How can one small protein satisfy both an exposed strand edge, whose backbone needs hydrogen-bond partners, and the greasy surface beside it, rimmed with charges? That is the problem posed by this site on an NmrA-like domain-containing protein from an unclassified Pseudonocardia.

Target sequence: MLGFVTTFLRPGGFAGNARQWVRPILGDGVVRLPYPESGDSAIDERDIADTPAPVLLAGPGGPHDGTAPTLTGPESPARRQEVQILADALGREVRIDPVSHDEARAFMTATMPPFVTDSLLEYWAAADGRPDQITDAVESVTGRPARTFATWAREIAVPLTVG

We start from a 78-residue minibinder that meets it mainly through a helix and the first of two strands.

Starting sequence: MSSLSSYAFPLHKSSGKKAVVKPFFAALSSSSSSSSSSSSSSLTPAEREFRRQLRAISKRATKKVRRLEREQKLKEES

Computed backbone of the complex, before any changes:
């Protein structure tokens, strides 16, 4: 394909999705959580936004031409550990209340389409008790380590709750 | 590997065009029983938040690409 070069950035689940836990943590301190042992290599949205420039400015024949890298965070804590990391950053105690697949489905479908809900629950079920996929793509593209979930919690989640 | 949404950020190295970073969504497989536009005009709260997140990512990425393009051009002219 002369003159046509494409890189497809494929981000995983956003660290920013953890914002859903802020209100319960600051409220009654209880987070209802399906698949608390599912690994989650959440990607900081800032790292997603930082990857296009090095790829686009490398010019023809760059190392990412014709690839589809999966962008992940650098660690895969369990979802219960993410809740705890966020609570610690907020200076709050938290209790995690595990809920079943069907209980989660019932309340998640109030705010999202059923097929999205089912995809999420199936993904977490598949990673239950296991790490999520981790790639080095962010660091490979940007030359810097991807941000951890703990960094996201301190730098993004905490300031949003102070104002 | 199953994706929460079938999307990606395609990056094309097109000469002569201003860089824009935008998400691409794969076509959804859907029932043929509905031709009304009501489903396309009504997003759930989660869908609205996800699209807001994607727009913010795209804006930040495009801004950074354009800034670095300008810096590279100025450096080449010095």
């Amino acid at each position: 394909m002369l003159g046509f070069v494409t890189t497809f950035l494929r981000p995983g689940g956003f660290a920013g999705n953890a914002r859903q836990w802020v209100r319960p943590i600051l409220g009654d301190g209880v987070v209802r959580l399906p698949y608390p042992e599912s690994g989650d290599s959440a990607i900081d949205e800032r790292d997603i936004a930082d990857t296009p420039a090095p790829v686009l400015l490398a010019g023809p024949g760059g190392p990412h031409d014709g690839t589809a890298p999966t962008l992940t965070g650098p660690e895969s804590p369990a979802r219960r550990q993410e809740v705890q990391i966020l609570a610690d950053a907020l200076g709050r105690e938290v209790r995690i209340d595990p809920v079943s697949h069907d209980e989660a489905r019932a309340f998640m479908t109030a705010t999202m389409p059923p097929f999205v809900t089912d995809s999420l629950l199936e993904y977490w079920a598949a990673a239950d008790g296991r790490p999520d996929q981790i790639t080095d793509a962010v660091e490979s593209v940007t030359g810097r380590p991807a941000r951890t979930f703990a960094t996201w919690a301190r730098e993004i989640a905490v300031p949003l709750t102070v104002g | 590997m199953s994706s929460l949404s079938s999307y990606a950020f395609p990056l094309h190295k097109s000469s002569g065009k201003k860089a824009v970073v935008k998400p691409f969504f794969a076509a959804l497989s859907s029932s043929s029983s509905s031709s009304s536009s009501s489903s396309s005009s009504s997003l759930t709260p989660a869908e609205r938040e996800f699209r807001r997140q994607l727009r913010a990512i795209s804006k930040r990425a495009t801004k950074k690409v354009r800034r670095l393009e300008r810096e590279q051009k100025l450096k080449e002219e010095s």

All structures and binding outcomes here are computed estimates, and none has been measured. Each mutant is made from, and compared with, the working design, meaning the best so far. Residues belong to the binder unless marked as the target's.

## Trimming two side chains

What do you expect from F9->L + L68->A + Q72->L? The mutant is a poorer predicted binder. Position 9 keeps its backbone hydrogen bond but loses its packing against target L9, P11 and I48. A68 only grazes target L57, and L72 finds no steady partner. Lost hydrophobic contact is the likely cost.

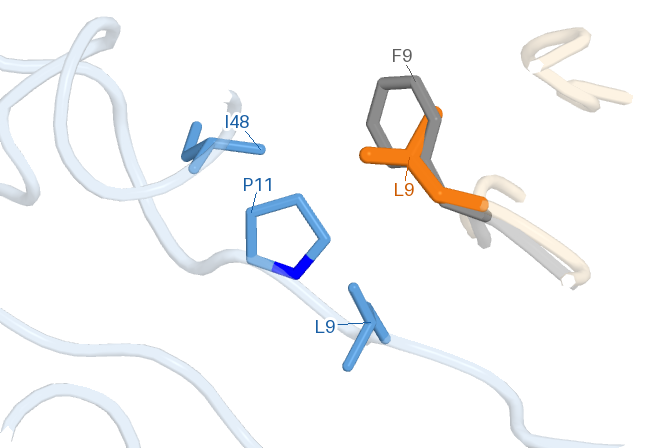
F9->L beside target L9, P11 and I48, with the old side chain gray, the new one orange and target residues blue. Dashes in these pictures mark polar contacts in a single prediction; the discussion ignores those that don't recur across predictions.

## Glutamate on the helix face

How does P10->I + L54->M + A61->E fare? The modelled interaction gets much weaker, and the binder cannot be placed reliably. A61 normally sits against target A49 and P52, where a larger, charged side chain plausibly fits badly, though the other mutations also alter contact residues.

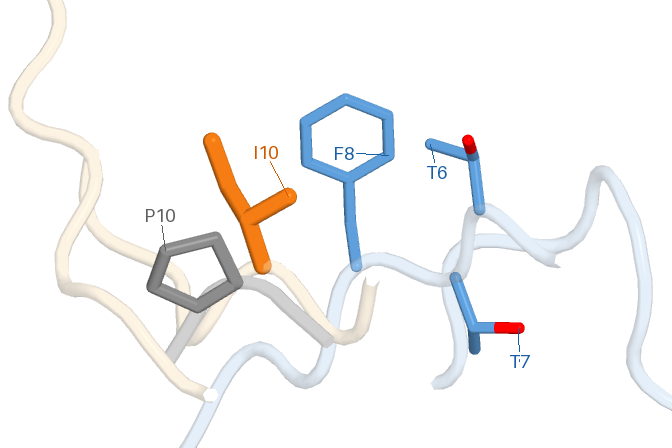
P10->I near target T6, T7 and F8.

## A methionine and two rings

Does the site welcome V21->M + Q53->F + E69->F? This set is predicted to be severely damaging, leaving no trustworthy complex to inspect. Phenylalanine cannot replace the hydrogen bond from Q53 to target N17, but changes beside target P52 and L57, the partners of V21 and E69, could also matter.

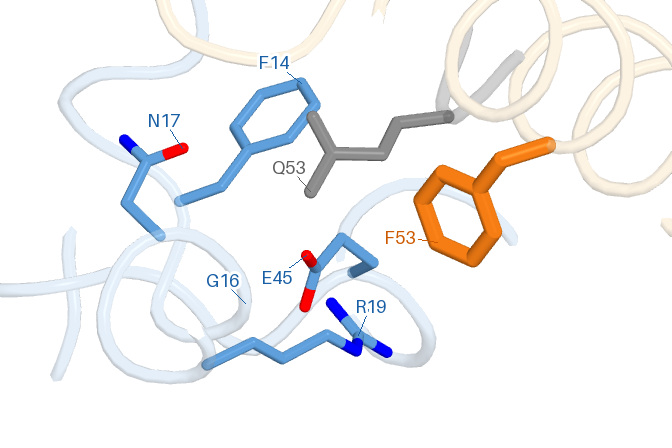
Q53->F among target F14, N17, R19 and E45.

## Where the helix begins

What follows from A19->G + T44->S + A46->V? We get a far poorer predicted binder. T44 and A46 each hydrogen-bond to the backbone of target T111, and both bonds disappear. Serine keeps a hydroxyl yet hardly reaches target T111, M112 and P113, suggesting that this anchor depends on precise geometry. Glycine may also loosen the second strand.

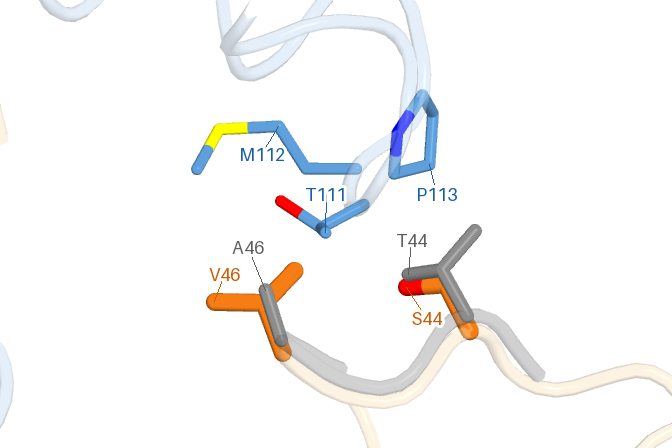
T44->S + A46->V beside target T111, M112 and P113.

## Exchanging aromatic residues

Which way does Y7->F + H12->E + F50->H go? Predicted binding is essentially unchanged, so the working design stays. E12 loses histidine's hydrogen bond to target T6, while F7 adds contact with target F14, H50 still lies against that ring, and L4 reaches target V116. Small gains and losses may cancel.

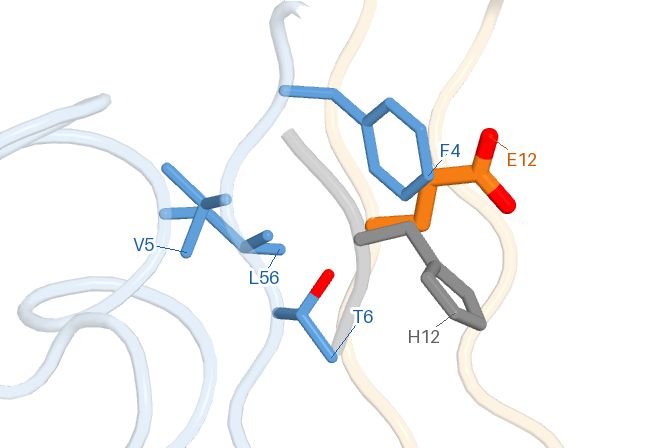
H12->E near target F4, V5 and T6.

## Moving a tyrosine

And if we make Y7->K + F9->Y + E69->Q? The modelled interaction becomes far weaker. The binder shifts, and although K7 forms a salt bridge with target D132, the backbone bonds from positions 9 and 11 to target L9 and T7 vanish. Perhaps tyrosine's hydroxyl is unwelcome in the nonpolar patch that holds F9.

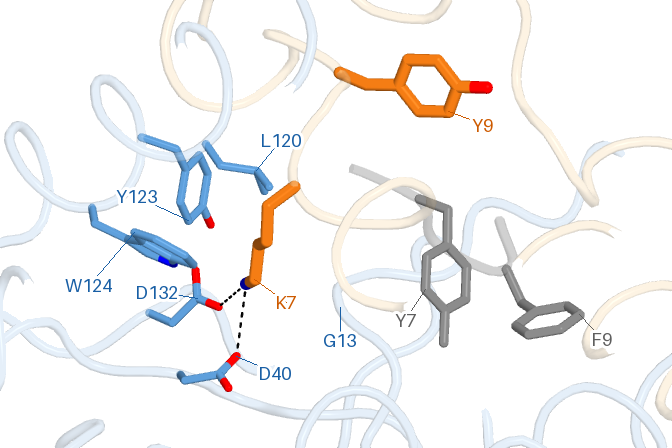
Y7->K + F9->Y with target Y123 and D132, the old binder overlaid on the new pose.

## Adding negative charge

What does P10->E + H12->E + R60->E do? It is predicted to be heavily damaging. The salt bridge from R60 to target D50 goes, as does that from K13 to target D65. Since H12->E appears in an earlier, neutral mutant, suspicion falls on the other two, particularly an acid placed near target D50.

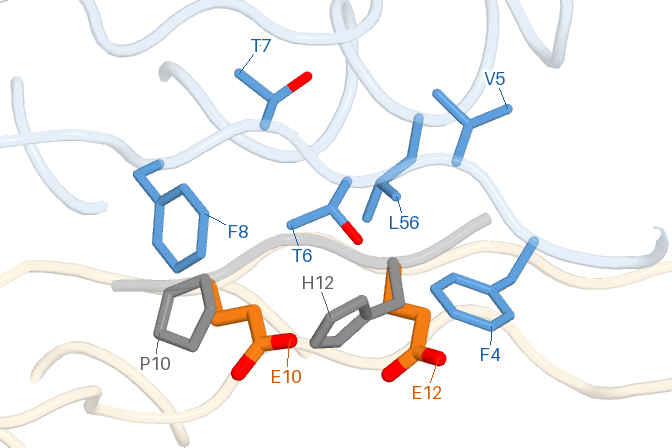
H12->E + P10->E along target F4, T6 and F8.

## Three phenylalanines

Does the added surface of L4->F + A46->F + Q53->F pay off? No, the modelled interaction gets weaker. Each ring finds new partners, including target Y123, V116 and R19 respectively. However, position 53 gives up its hydrogen bond to target N17, and A8 and T44 lose packing. The new contacts apparently fail to compensate.

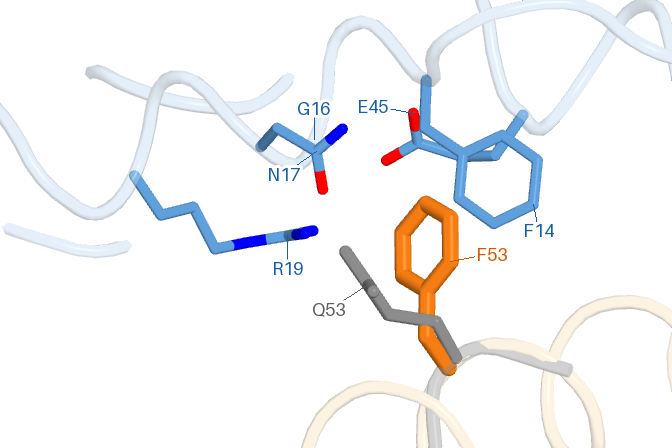
Q53->F with target F14, G16, N17 and R19.

## A lysine and two tyrosines

Where does A8->K + F9->Y + R60->Y leave us? With a much poorer predicted binder whose placement is uncertain. The working design has F9 in a nonpolar patch and R60 paired with target D50. Adding a hydroxyl to one and removing the other's charge are both plausible costs.

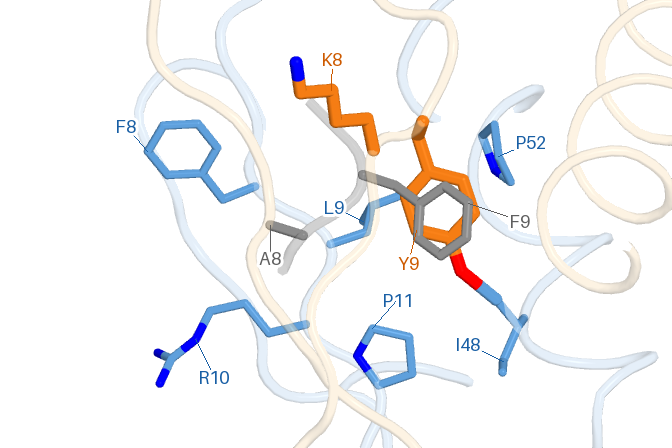
F9->Y + A8->K near target F8, L9, P11 and I48.

## Changing both strands

How would you judge L11->Y + A19->P + Q72->L? Predicted binding falls sharply, and no dependable arrangement emerges. L11 nestles among target L9, P52, V55 and L56, where tyrosine may be too large or polar. Proline also lacks a backbone NH and could disrupt the second strand.

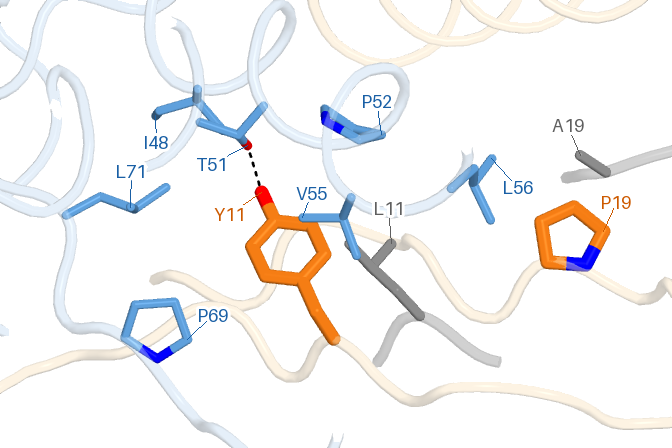
L11->Y + A19->P near target P52, V55 and L56.

## Resizing helix residues

What comes of L4->M + E47->Y + I57->V? The modelled interaction weakens greatly. V57 keeps isoleucine's partners, target F14, E45, I48 and A49, and Y47 adds target V116. Elsewhere P45 slips off target T111, and F50 off target F14. These modest changes do not readily explain so large a drop.

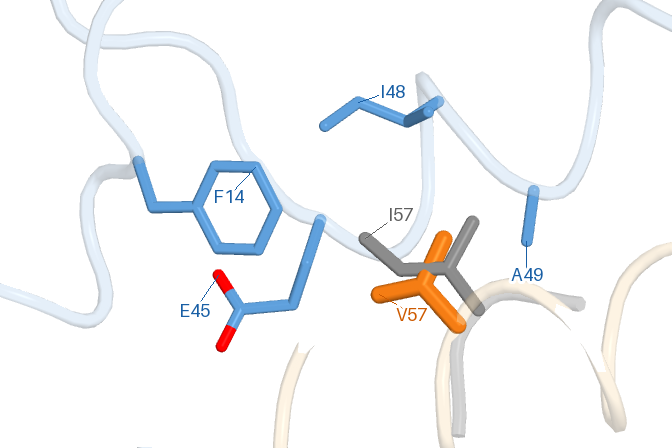
I57->V among target F14, E45, I48 and A49.

## A flexible chain at position 9

Can F9->M + P10->T + R60->Y suit this surface? The combination is predicted to be very damaging, with no credible bound geometry. Every mutant replacing F9 or R60 has fared badly, suggesting that this arrangement relies on the ring and the positive charge, although neither is changed alone.

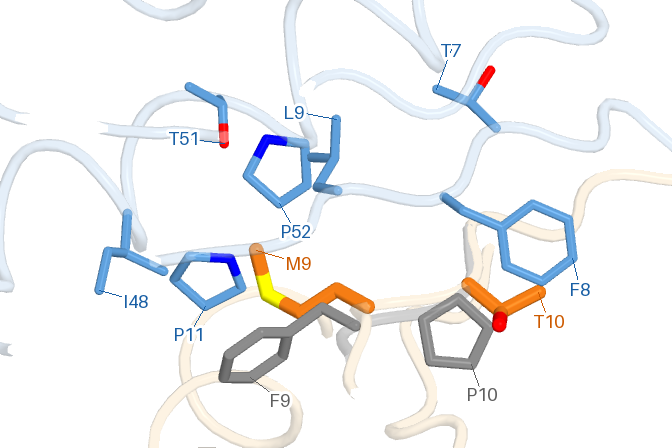
F9->M + P10->T beside target F8, L9, P11 and I48.

## Along the helix

What about L54->N + L68->M + Q72->F? This is a far poorer predicted binder, and its position on the target is unresolved. L54 ordinarily rests on target F14, for which polar asparagine is probably a poor partner. The two mutations near target L57 may contribute.

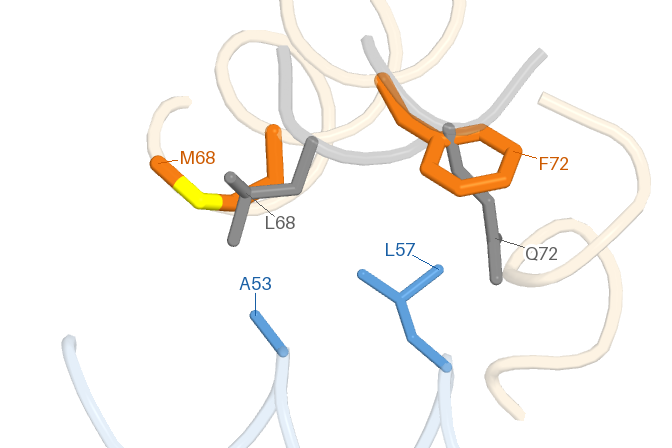
L68->M + Q72->F near target A53 and L57, the mutant overlaid on the earlier design's pose.

## Arginine, valine and leucine

Does K13->R + A19->V + E47->L tip the balance? It is predicted to be tolerated, without clear gain, and is not kept. The binder sits differently: R13 lacks lysine's salt bridge to target D65, while V19 settles among target L9, P52, V55 and L56. Evidently the second strand can also cover this patch.

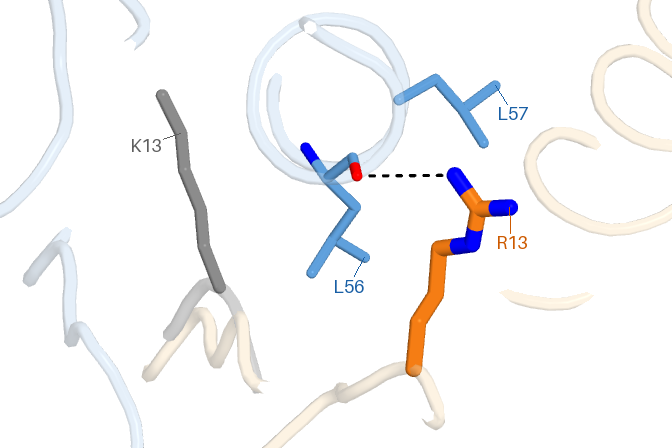
K13->R near target L56 and L57, the old binder overlaid on the new pose.

## Outside the contact surface

Can S2->L + P23->F + L28->P make a difference? Yes, the modelled interaction gets stronger, and this mutant becomes the working design. None of the old residues touches the target steadily. Now F23 lies against target L9, I48 and P52, and P28 meets target S119 and L120, while L2 stays free.

The binder also shifts. F9 loses its backbone bond to target L9, and the second strand takes over the edge, with K22 bonding to target T7 and L9. Replacing P23 plausibly helps twice, by removing a residue ill suited to strands and supplying a ring, though its effect is not isolated.

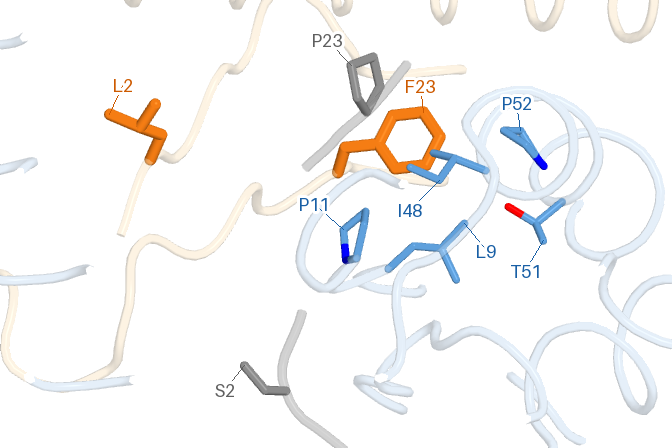
P23->F + S2->L with target L9, I48 and P52, the old binder overlaid on the new pose.

## Similar chemistry, more bulk

On this new footing, what does L11->F + K22->R + S30->P bring? Predicted binding holds level, and the mutations are left behind. F11 touches target L56 as leucine does, and P30 only brushes target F115. R22 preserves the bonds to target T7 and L9, understandably, since they come from the backbone.

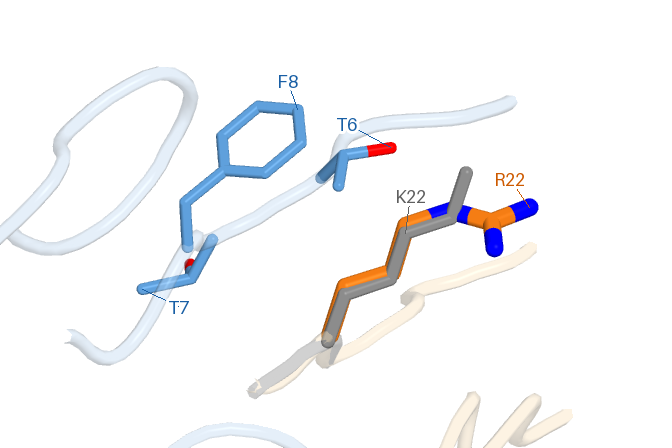
K22->R beside target T6, T7 and F8.

## Trading a ring for an amide

How does the target respond to P10->T + F24->Q + Q72->V? The set is predicted to be advantageous, and all three mutations join the working design. Q24 retains the backbone bond to target L9 and contact with target R10, and adds packing against target F8. T10 and V72 merely skim target L56 and L57, respectively. Glutamine may suit this edge better, but the contacts change too little to assign credit.

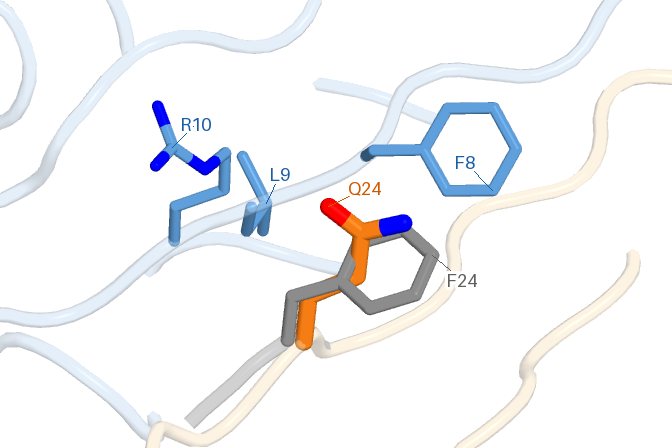
F24->Q beside target F8, L9 and R10.

## Replacing two lysines

What happens with K22->R + S33->I + K64->L? The modelled interaction stays about the same, so the working design stands. R22 keeps its backbone bonds, and I33 has no steady partner. L64 still touches target D50 but cannot form lysine's salt bridge, which suggests that this bridge is dispensable while R60 is present.

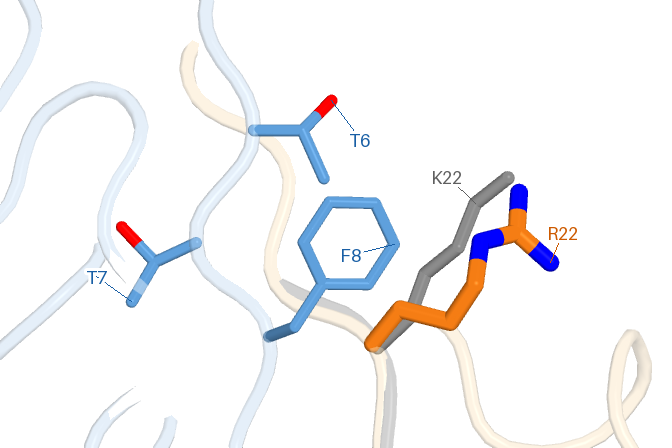
K22->R alongside target T6, T7 and F8.

## What this target wants

The best design overall carries S2->L + P10->T + P23->F + F24->Q + L28->P + Q72->V and is a better predicted binder than the start, with a confidently modelled interface.

Final sequence: MLSLSSYAFTLHKSSGKKAVVKFQFAAPSSSSSSSSSSSSSSLTPAEREFRRQLRAISKRATKKVRRLEREVKLKEES

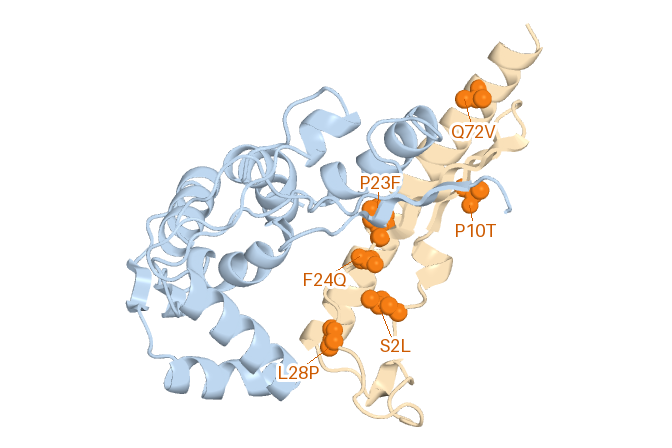
The final complex, with the target pale blue, the binder pale orange and side chains that differ from the start as orange spheres.

The predictions favor a strand paired with the target's exposed edge: K18, V20, K22 and Q24 make backbone bonds along target G3 to L9. Between them, nonpolar side chains, notably V21 and the ring of F23, cover target L9, I48, P52, V55 and L56. Position 22 accepts lysine or arginine, and position 24 can be polar.

They also favor a helix anchored to target T111 by T44 and A46, with F50, L54 and I57 around target F14 and a small A61 against target A49 and P52. At the rim, Q53 supplies hydrogen bonds to target N17 and E45, and R60 a positive charge for target D50.

Because the mutations come in groups, the warnings are inferences: avoid polar or charged groups on the aliphatic helix face, proline in the pairing strand, loss of the partners for target N17 and D50, and bulk added merely to gain contact.